The target is a ubiquitin-like domain-containing protein from Papaver.

Target sequence: MSGNPGEATEHAGFISLKIKSNDGIEVFFWTKRNIKLLKLMIAYCDRKELDINTIVFLMDGTAIKAEQTPDELQLEDGDEIDAFEQQI

Starting nanobody, numbered sequentially along the chain: QVKLEESGGGLVQAGGSLRLSCAASGSIFANAIVGWFRQAPGKEREFVADIFLGGGIIYYADSVKGRFTIYRDNYKNTVYLQMNSLKPEDTAVYYCNARPFRRRRYYWGQGTQVTVSS

The predicted pose of the binder on its target:
């Protein structure tokens, strides 16, 4: 117990979400089900060194709103979000 | 000024466990991404894991998925890395890193040595 306090409790309510860019590169995040997806979008863009204002996030072809949560979208472990760079 | 202080490294046999700690001074943890990098001798520093402290987003390098767990203690301004099922290739100096959201300033700890023997 003393050596692993974050094992089950810290991951309670987390799911693994895959973000796939249009070039086929995939990134996986452990994402708490009740957080705003804006935070996932921020984490993705920070990791990829991208400008969040140039990226559109889609779930099954429908744009994800920043204020939505995984619970509201009924996302499941392993679900895929597409990230597309906008052409200007 | 933010200072990061790592602890918890040491020598362990393969298959063993260690828990690293990264304690921060100052008010960095509210909106920072805090994580761990490691560097073996003669190799480039590589990413291990990070946690977005405002909301519960966690990301792991492929090489540590399922073996390492990153988490925070809200009361201590501390981020932990639980390392289980350690392998000799995990041997490295582990550095804590904090980067405030939308800031260019990165903060690094001094590092803590982890050595895994066969």
């Amino acid at each position: 117990m003393s050596g692993n306090p974050g094992e089950a409790t810290e991951h309670a309510g987390f799911i693994s979400l895959k973000i796939k860019s249009n070039d086929g590169i995939e990134v996986f995040f452990w994402t708490k089900r009740n957080i705003k997806l804006l935070k996932l979008m921020i984490a993705y863009c920070d990791r990829k060194e991208l400008d969040i204002n140039t990226i559109v996030f889609l779930m099954d072809g429908t744009a994800i709103k920043a204020e939505q949560t995984p619970d509201e979208l009924q996302l499941e472990d392993g679900d895929e979000i597409d990230a597309f760079e906008q052409q200007i | 000024q933010v200072k990061l202080e790592e602890s918890g490294g040491g020598l362990v046999q393969a298959g063993g466990s260690l828990r690293l700690s990264c304690a921060a001074s100052g008010s960095i943890f509210a909106n920072a991404i805090v994580g761990w990098f490691r560097q073996a001798p003669g190799k480039e520093r590589e990413f291990v894991a990070d946690i977005f402290l405002g909301g519960g987003i966690i990301y792991y390098a492929d090489s540590v998925k399922g073996r390492f767990t990153i988490y925070r203690d809200n009361y201590k301004n501390t981020v932990y890395l639980q390392m289980n099922s350690l392998k000799p290739e995990d041997t490295a100096v582990y550095y804590c890193n904090a980067r405030p959201f939308r800031r260019r300033r990165y903060y690094w700890g001094q590092g803590t040595q982890v050595t895994v023997s066969s």

All structures and outcomes here are computed predictions, and none has been confirmed by experiment.

## Variant 1: positions 54 and 101

With Gly54Asp in CDR2 and Phe101Leu in CDR3, the nanobody is predicted to bind better. Gly54 only grazes the target's helical Lys39, whereas aspartate forms a salt bridge with it. Leu101 rests on target Ile42 as phenylalanine did, so the new charge pair is the likelier cause. Both edits are carried forward.

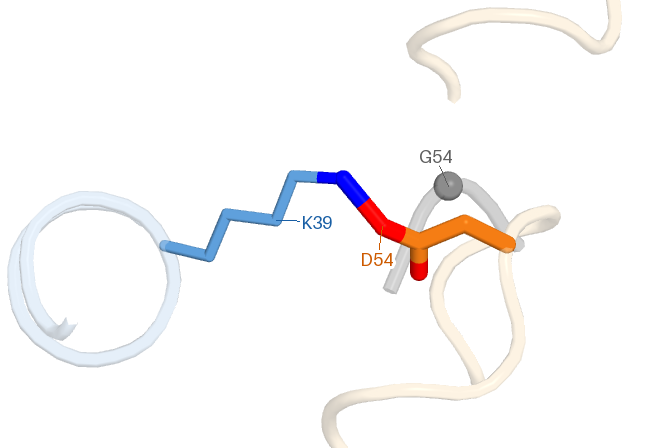
Gly54Asp beside Lys39, with the old side chain gray, the new one orange and target residues blue, as in every close-up. Here and below, any dashes link polar atoms that lie close in one sampled model; the discussion ignores those that don't recur across predictions.

## Variant 2: positions 55 and 56

Gly55Tyr and Gly56Ile make the modelled interaction much weaker than in the best design so far. These CDR2 glycines lie by the target's Phe14 and Lys32, with Gly56 hydrogen-bonding to Lys32 backbone to backbone. The variant has no reliable placement, perhaps because two bulky side chains crowd this spot.

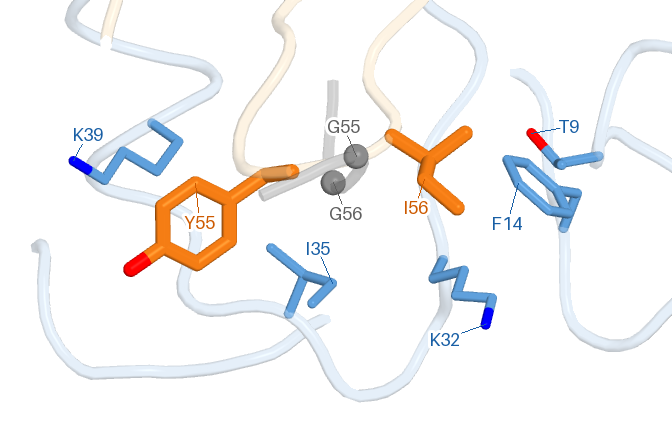
Gly55Tyr and Gly56Ile near target Phe14, Lys32, Ile35 and Lys39.

## Variant 3: positions 57 and 59

Ile57Val with Tyr59Ile, both in CDR2, is predicted to bind worse. Ile57 normally bridges the target's strand (Phe29, Thr31) and helix (Lys39, Leu40), while Tyr59 lies against Phe29 and Arg47. Smaller side chains may underfill this surface, though the new structure is too uncertain to tell.

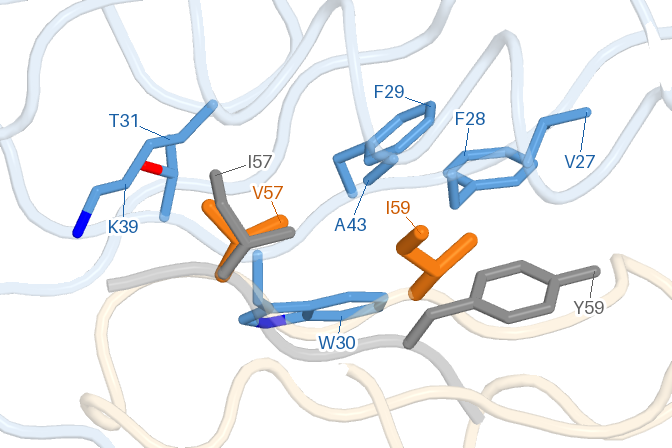
Ile57Val and Tyr59Ile near target Phe29, Thr31, Lys39 and Ala43.

## Variant 4: positions 54 and 59

The modelled interaction weakens sharply with Asp54Asn and Tyr59Phe, and no dependable binding position emerges. Asparagine lacks the charge that pairs with target Lys39, and phenylalanine lacks tyrosine's hydroxyl. Either small chemical change could matter.

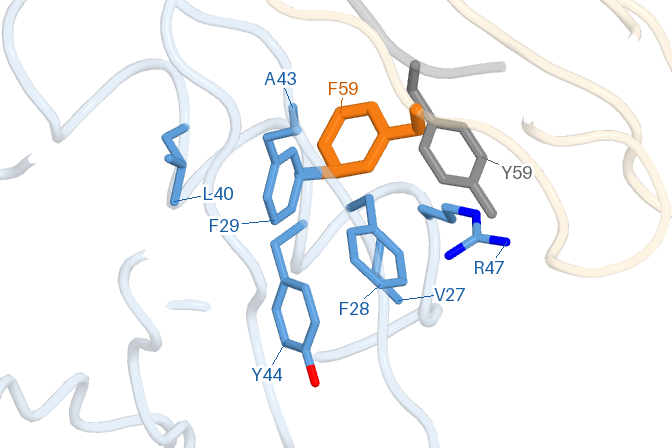
Tyr59Phe among target Val27, Phe29, Tyr44 and Arg47.

## Variant 5: positions 52 and 102

Phe52Tyr in CDR2 and Arg102Phe in CDR3 give a variant predicted to bind far better. Tyr52 keeps the contact with target Ala43 and adds packing and a hydrogen bond to Asp46. Arg102 had no lasting contact, but Phe102 settles against Ile42, Cys45 and Asp46 on the target's helix, with a backbone hydrogen bond to Asp46. Both plausibly help, and this becomes the best design so far.

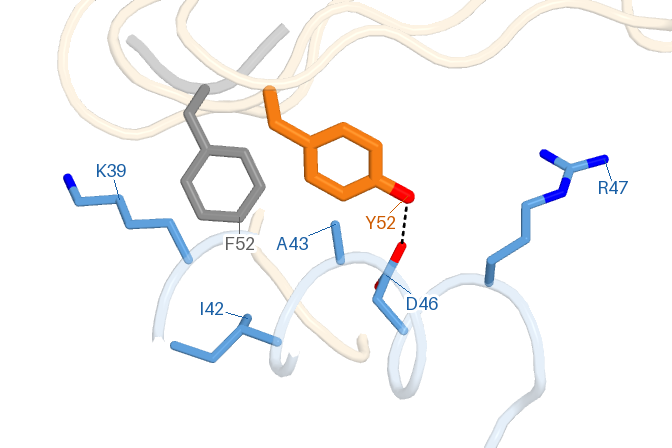
Phe52Tyr beside target Ala43 and Asp46.

## Variant 6: positions 33 and 99

Ile33Asp in CDR1 and Arg99Tyr in CDR3 leave the modelled interaction much weaker. Tyrosine cannot replace Arg99's salt bridge to target Asp46, and position 33, which brushes that same residue, turns negative. Lost attraction and added repulsion are reasonable suspects, although the variant cannot be placed with confidence.

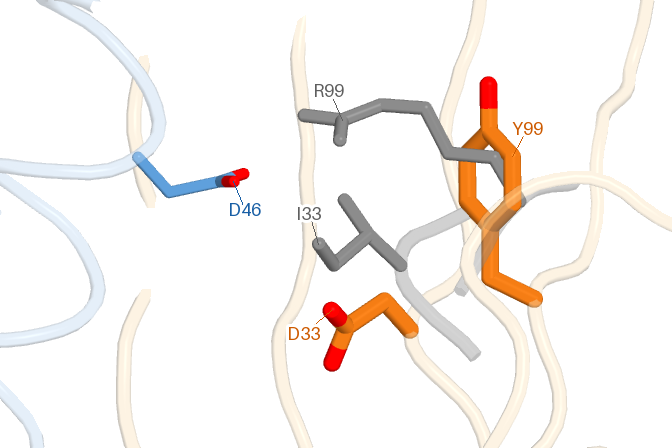
Arg99Tyr and Ile33Asp around target Asp46.

## Variant 7: positions 56 and 58

Predicted binding is about the same with Gly56Ile and Ile58Val in CDR2, so neither is kept. Ile56 trades the backbone bond to target Lys32 for one to Thr31 and packs against Phe14. Val58 loses its own Phe14 contact but retains the backbone bond to target Trp30. Gains and losses may cancel. Since Ile56 fits here, variant 2's trouble probably involves Tyr55.

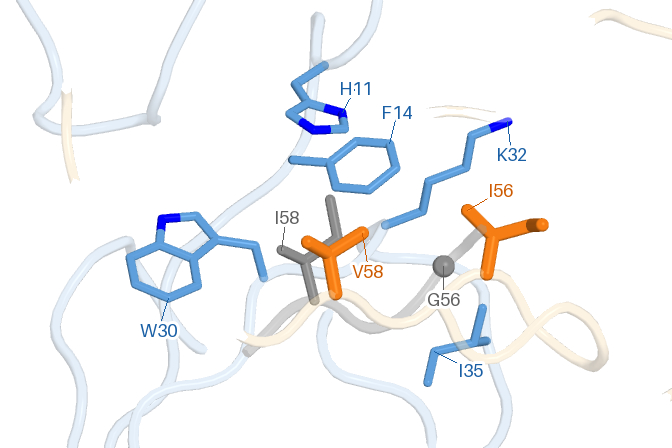
Ile58Val and Gly56Ile near target Phe14, Trp30 and Lys32.

## Variant 8: positions 57 and 102

The pair Ile57Thr and Phe102Leu is predicted to bind much worse. Threonine puts a shorter, polar side chain among the target's Phe29, Ile35, Leu40 and Ala43, while leucine removes the ring lying on Ile42 and Cys45. Both hydrophobic patches may suffer, but no trustworthy structure shows how.

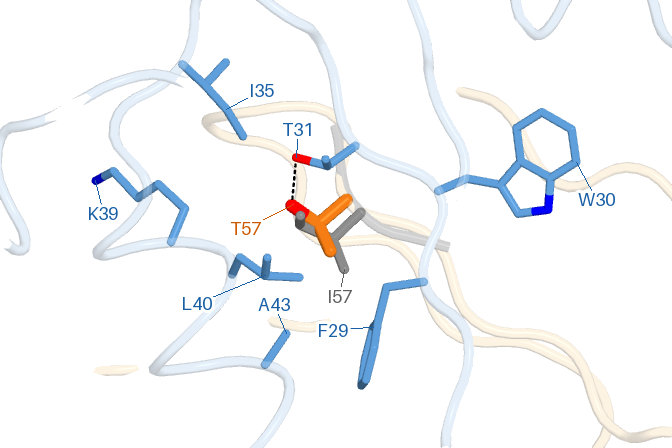
Ile57Thr among target Phe29, Ile35, Leu40 and Ala43.

## Variant 9: positions 28 and 33

With Ile28Thr and Ile33Val in CDR1, the modelled interaction gets stronger. Position 28 stays off the target, and position 33 still only skims Asp46. The binder's Leu53 now meets target Lys39, but the edited residues' own contacts do not explain the gain. Both edits join the best design so far.

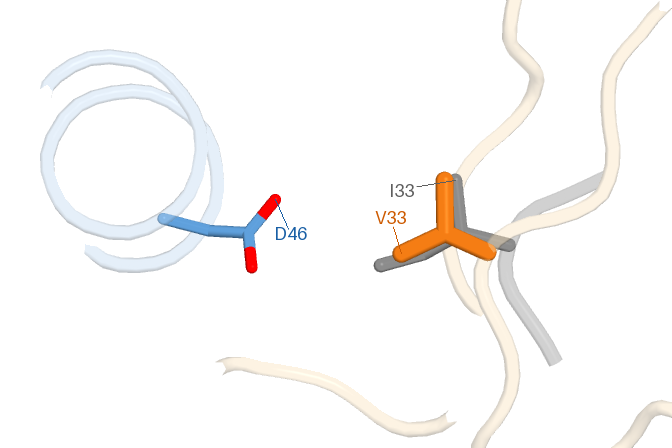
Ile33Val near target Asp46.

## Variant 10: positions 56 and 58

Gly56Asp and Ile58Pro are predicted to make binding far worse. Asp56 loses the backbone bond to target Lys32 and hardly reaches Phe14. Pro58 touches the target's Phe14 and Trp30, but proline has no backbone NH to donate, and the hydrogen bond to Trp30 disappears. That may loosen CDR2 from the target's strand.

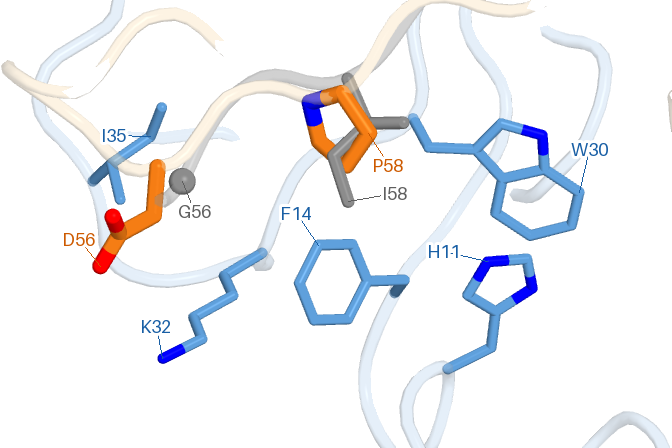
Ile58Pro and Gly56Asp near target Phe14, Trp30 and Lys32.

## Variant 11: positions 59 and 99

Tyr59Ser with Arg99Asp greatly weakens the modelled interaction, leaving the binder's position uncertain. Serine is too small to cover the target's Val27, Phe29 and Arg47 as tyrosine does. Asp99 puts a like charge where arginine paired with target Asp46. Either could account for the drop.

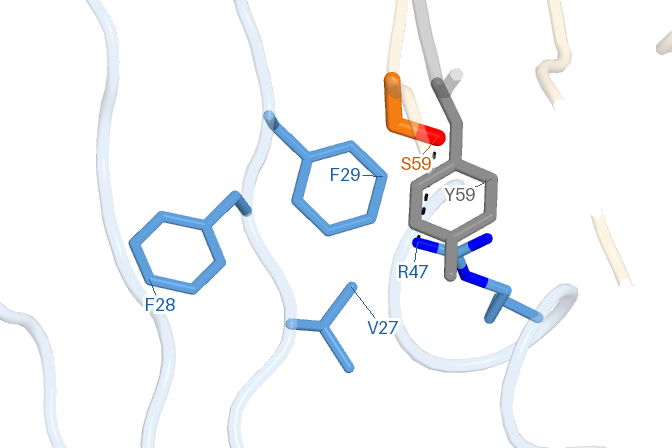
Tyr59Ser near target Val27, Phe29 and Arg47.

## Variant 12: positions 56 and 59

A variant carrying Gly56Arg and Tyr59Asp is predicted to bind far worse. The nanobody docks differently, with Arg56 forming a salt bridge to target Asp46 and Asp59 to Lys32 and Lys39. These charge pairs apparently cannot make up for the original arrangement, including Tyr59's packing on the target's strand.

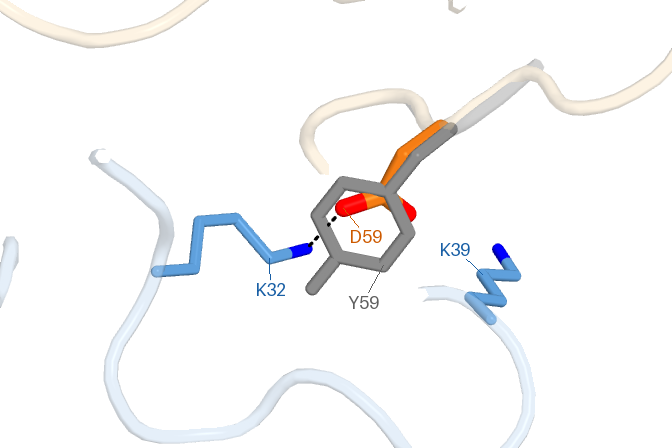
Tyr59Asp with target Lys32 and Lys39, the old binder overlaid on the new pose.

## Variant 13: positions 55 and 56

Gly55Ala and Gly56Asp strengthen the modelled interaction. Gly55 only brushed target Phe14, whereas alanine's methyl group nestles against Ile35 and Lys39. Asp56 gives up the backbone bond to target Lys32 but packs against Phe14. The extra packing probably outweighs the lost bond, and both edits are carried forward. Asp56's fit here points to proline as the main problem in variant 10.

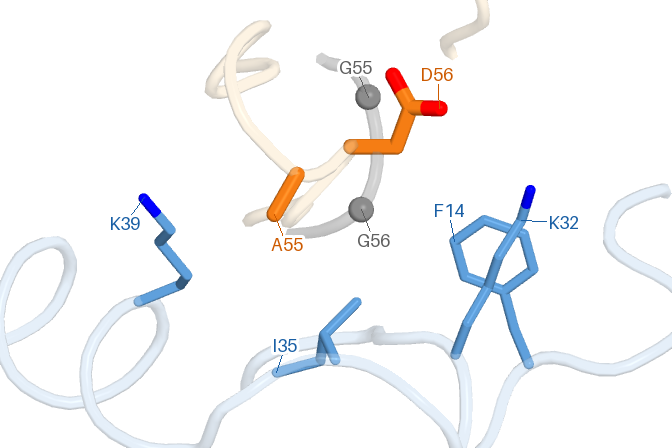
Gly56Asp and Gly55Ala near target Phe14, Lys32, Ile35 and Lys39.

## Variant 14: positions 58 and 105

With Ile58Thr and the CDR3 edit Arg105Ile, predicted binding is worse. Thr58 keeps the backbone bond to target Trp30 but loses isoleucine's packing on His11, Phe14 and Trp30. Ile105 removes a like charge near target Arg47, and the binder's Arg104 gains salt bridges to Asp46 and Glu49. The lost packing seems to count for more.

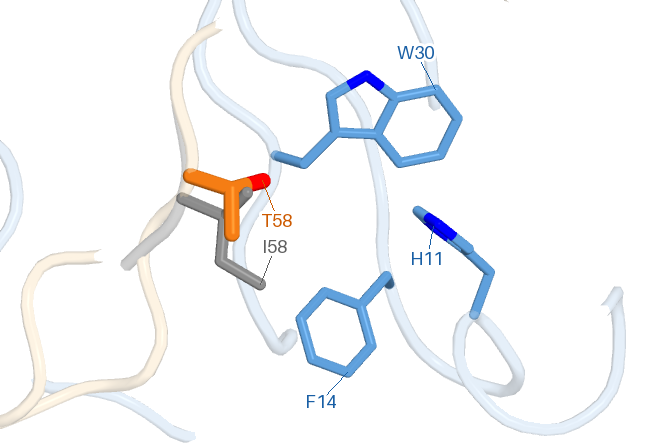
Ile58Thr beside target His11, Phe14 and Trp30.

## Variant 15: positions 101 and 102

The modelled interaction gets weaker with Leu101Ile and Phe102Val. Ile101 preserves leucine's contacts with target Ile42 and Asp46. Val102 loses all of phenylalanine's steady contacts with the helix, making it the likelier cause.

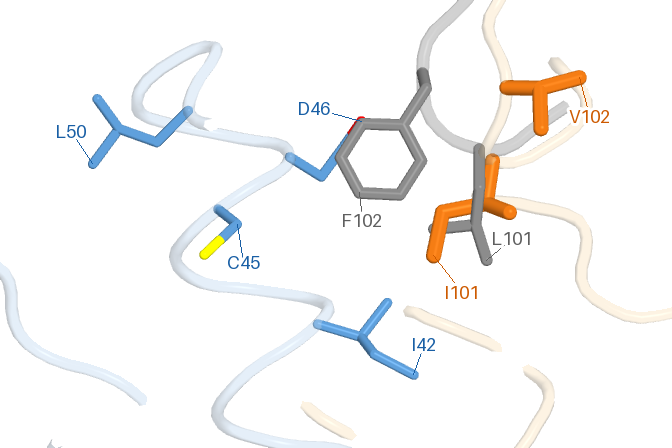
Leu101Ile and Phe102Val near target Ile42, Cys45 and Asp46.

## Variant 16: positions 58 and 101

Ile58Pro together with Leu101Pro is predicted to bind much worse. Pro58 again loses the backbone bond to target Trp30, this time along with packing on His11 and Phe14. Pro101 leaves target Ile42 and scarcely meets Asp46. The hold on both strand and helix appears to loosen.

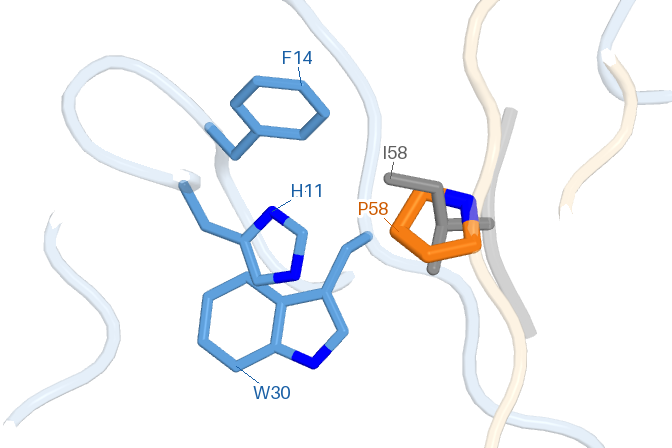
Ile58Pro beside target His11, Phe14 and Trp30.

## Variant 17: positions 59 and 102

Tyr59Arg and Phe102Ser make the modelled interaction far weaker. Arg59 still touches target Phe29 and Arg47, but loses Val27 and sets its positive charge beside Arg47's. Ser102 has no stable contact, and the binder's Leu101 slips off target Ile42. Repulsion and lost packing may both contribute.

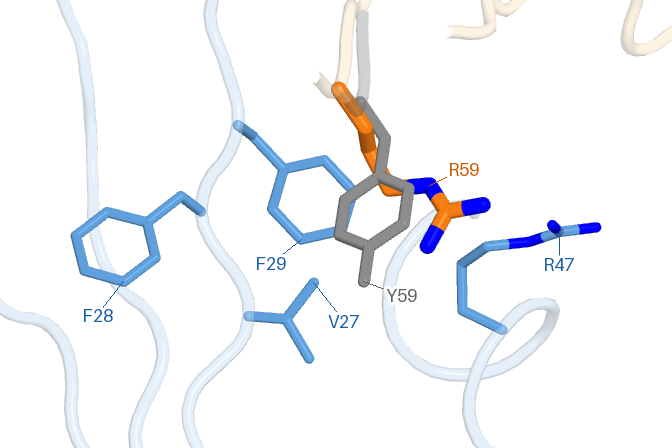
Tyr59Arg near target Val27, Phe29 and Arg47.

## What this target wants from a binder

The best design overall is variant 13, predicted to bind far better than the start, with a confidently modelled interface. It carries Ile28Thr, Ile33Val, Phe52Tyr, Gly54Asp, Gly55Ala, Gly56Asp, Phe101Leu and Arg102Phe.

Final sequence: QVKLEESGGGLVQAGGSLRLSCAASGSTFANAVVGWFRQAPGKEREFVADIYLDADIIYYADSVKGRFTIYRDNYKNTVYLQMNSLKPEDTAVYYCNARPLFRRRYYWGQGTQVTVSS

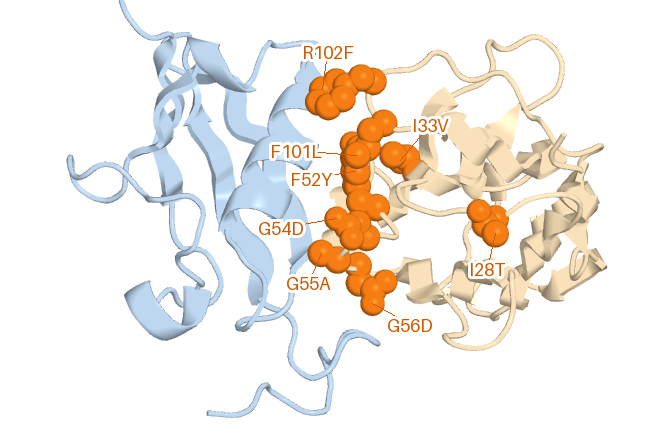
The final complex, with the target pale blue, the binder pale orange and changed side chains as orange spheres.

Because edits came in pairs, individual preferences are inferred. Around the target's strand, the predictions favor full-sized hydrophobic side chains in the binder: Ile57 between Phe29 and the helix, Ile58 against Phe14 with its backbone bonded to Trp30, and Tyr59 over Val27, Phe29 and Arg47. Every variant replacing Tyr59 is predicted to bind worse.

Along the target's helix, they favor complementary charges, with the binder's Asp54 facing Lys39, Arg99 facing Asp46, and the unedited Asp50 facing Arg47. They also favor Tyr52's hydrogen bond to Asp46, an aliphatic residue at 101 on Ile42, and an aromatic ring at 102 over Ile42 and Cys45. A small side chain suits binder position 55, while 56 is more tolerant.

The predictions argue against proline at 58, a bulky ring at 55, smaller or polar residues at 57 and 102, and added like charges beside the target's Asp46 or Arg47.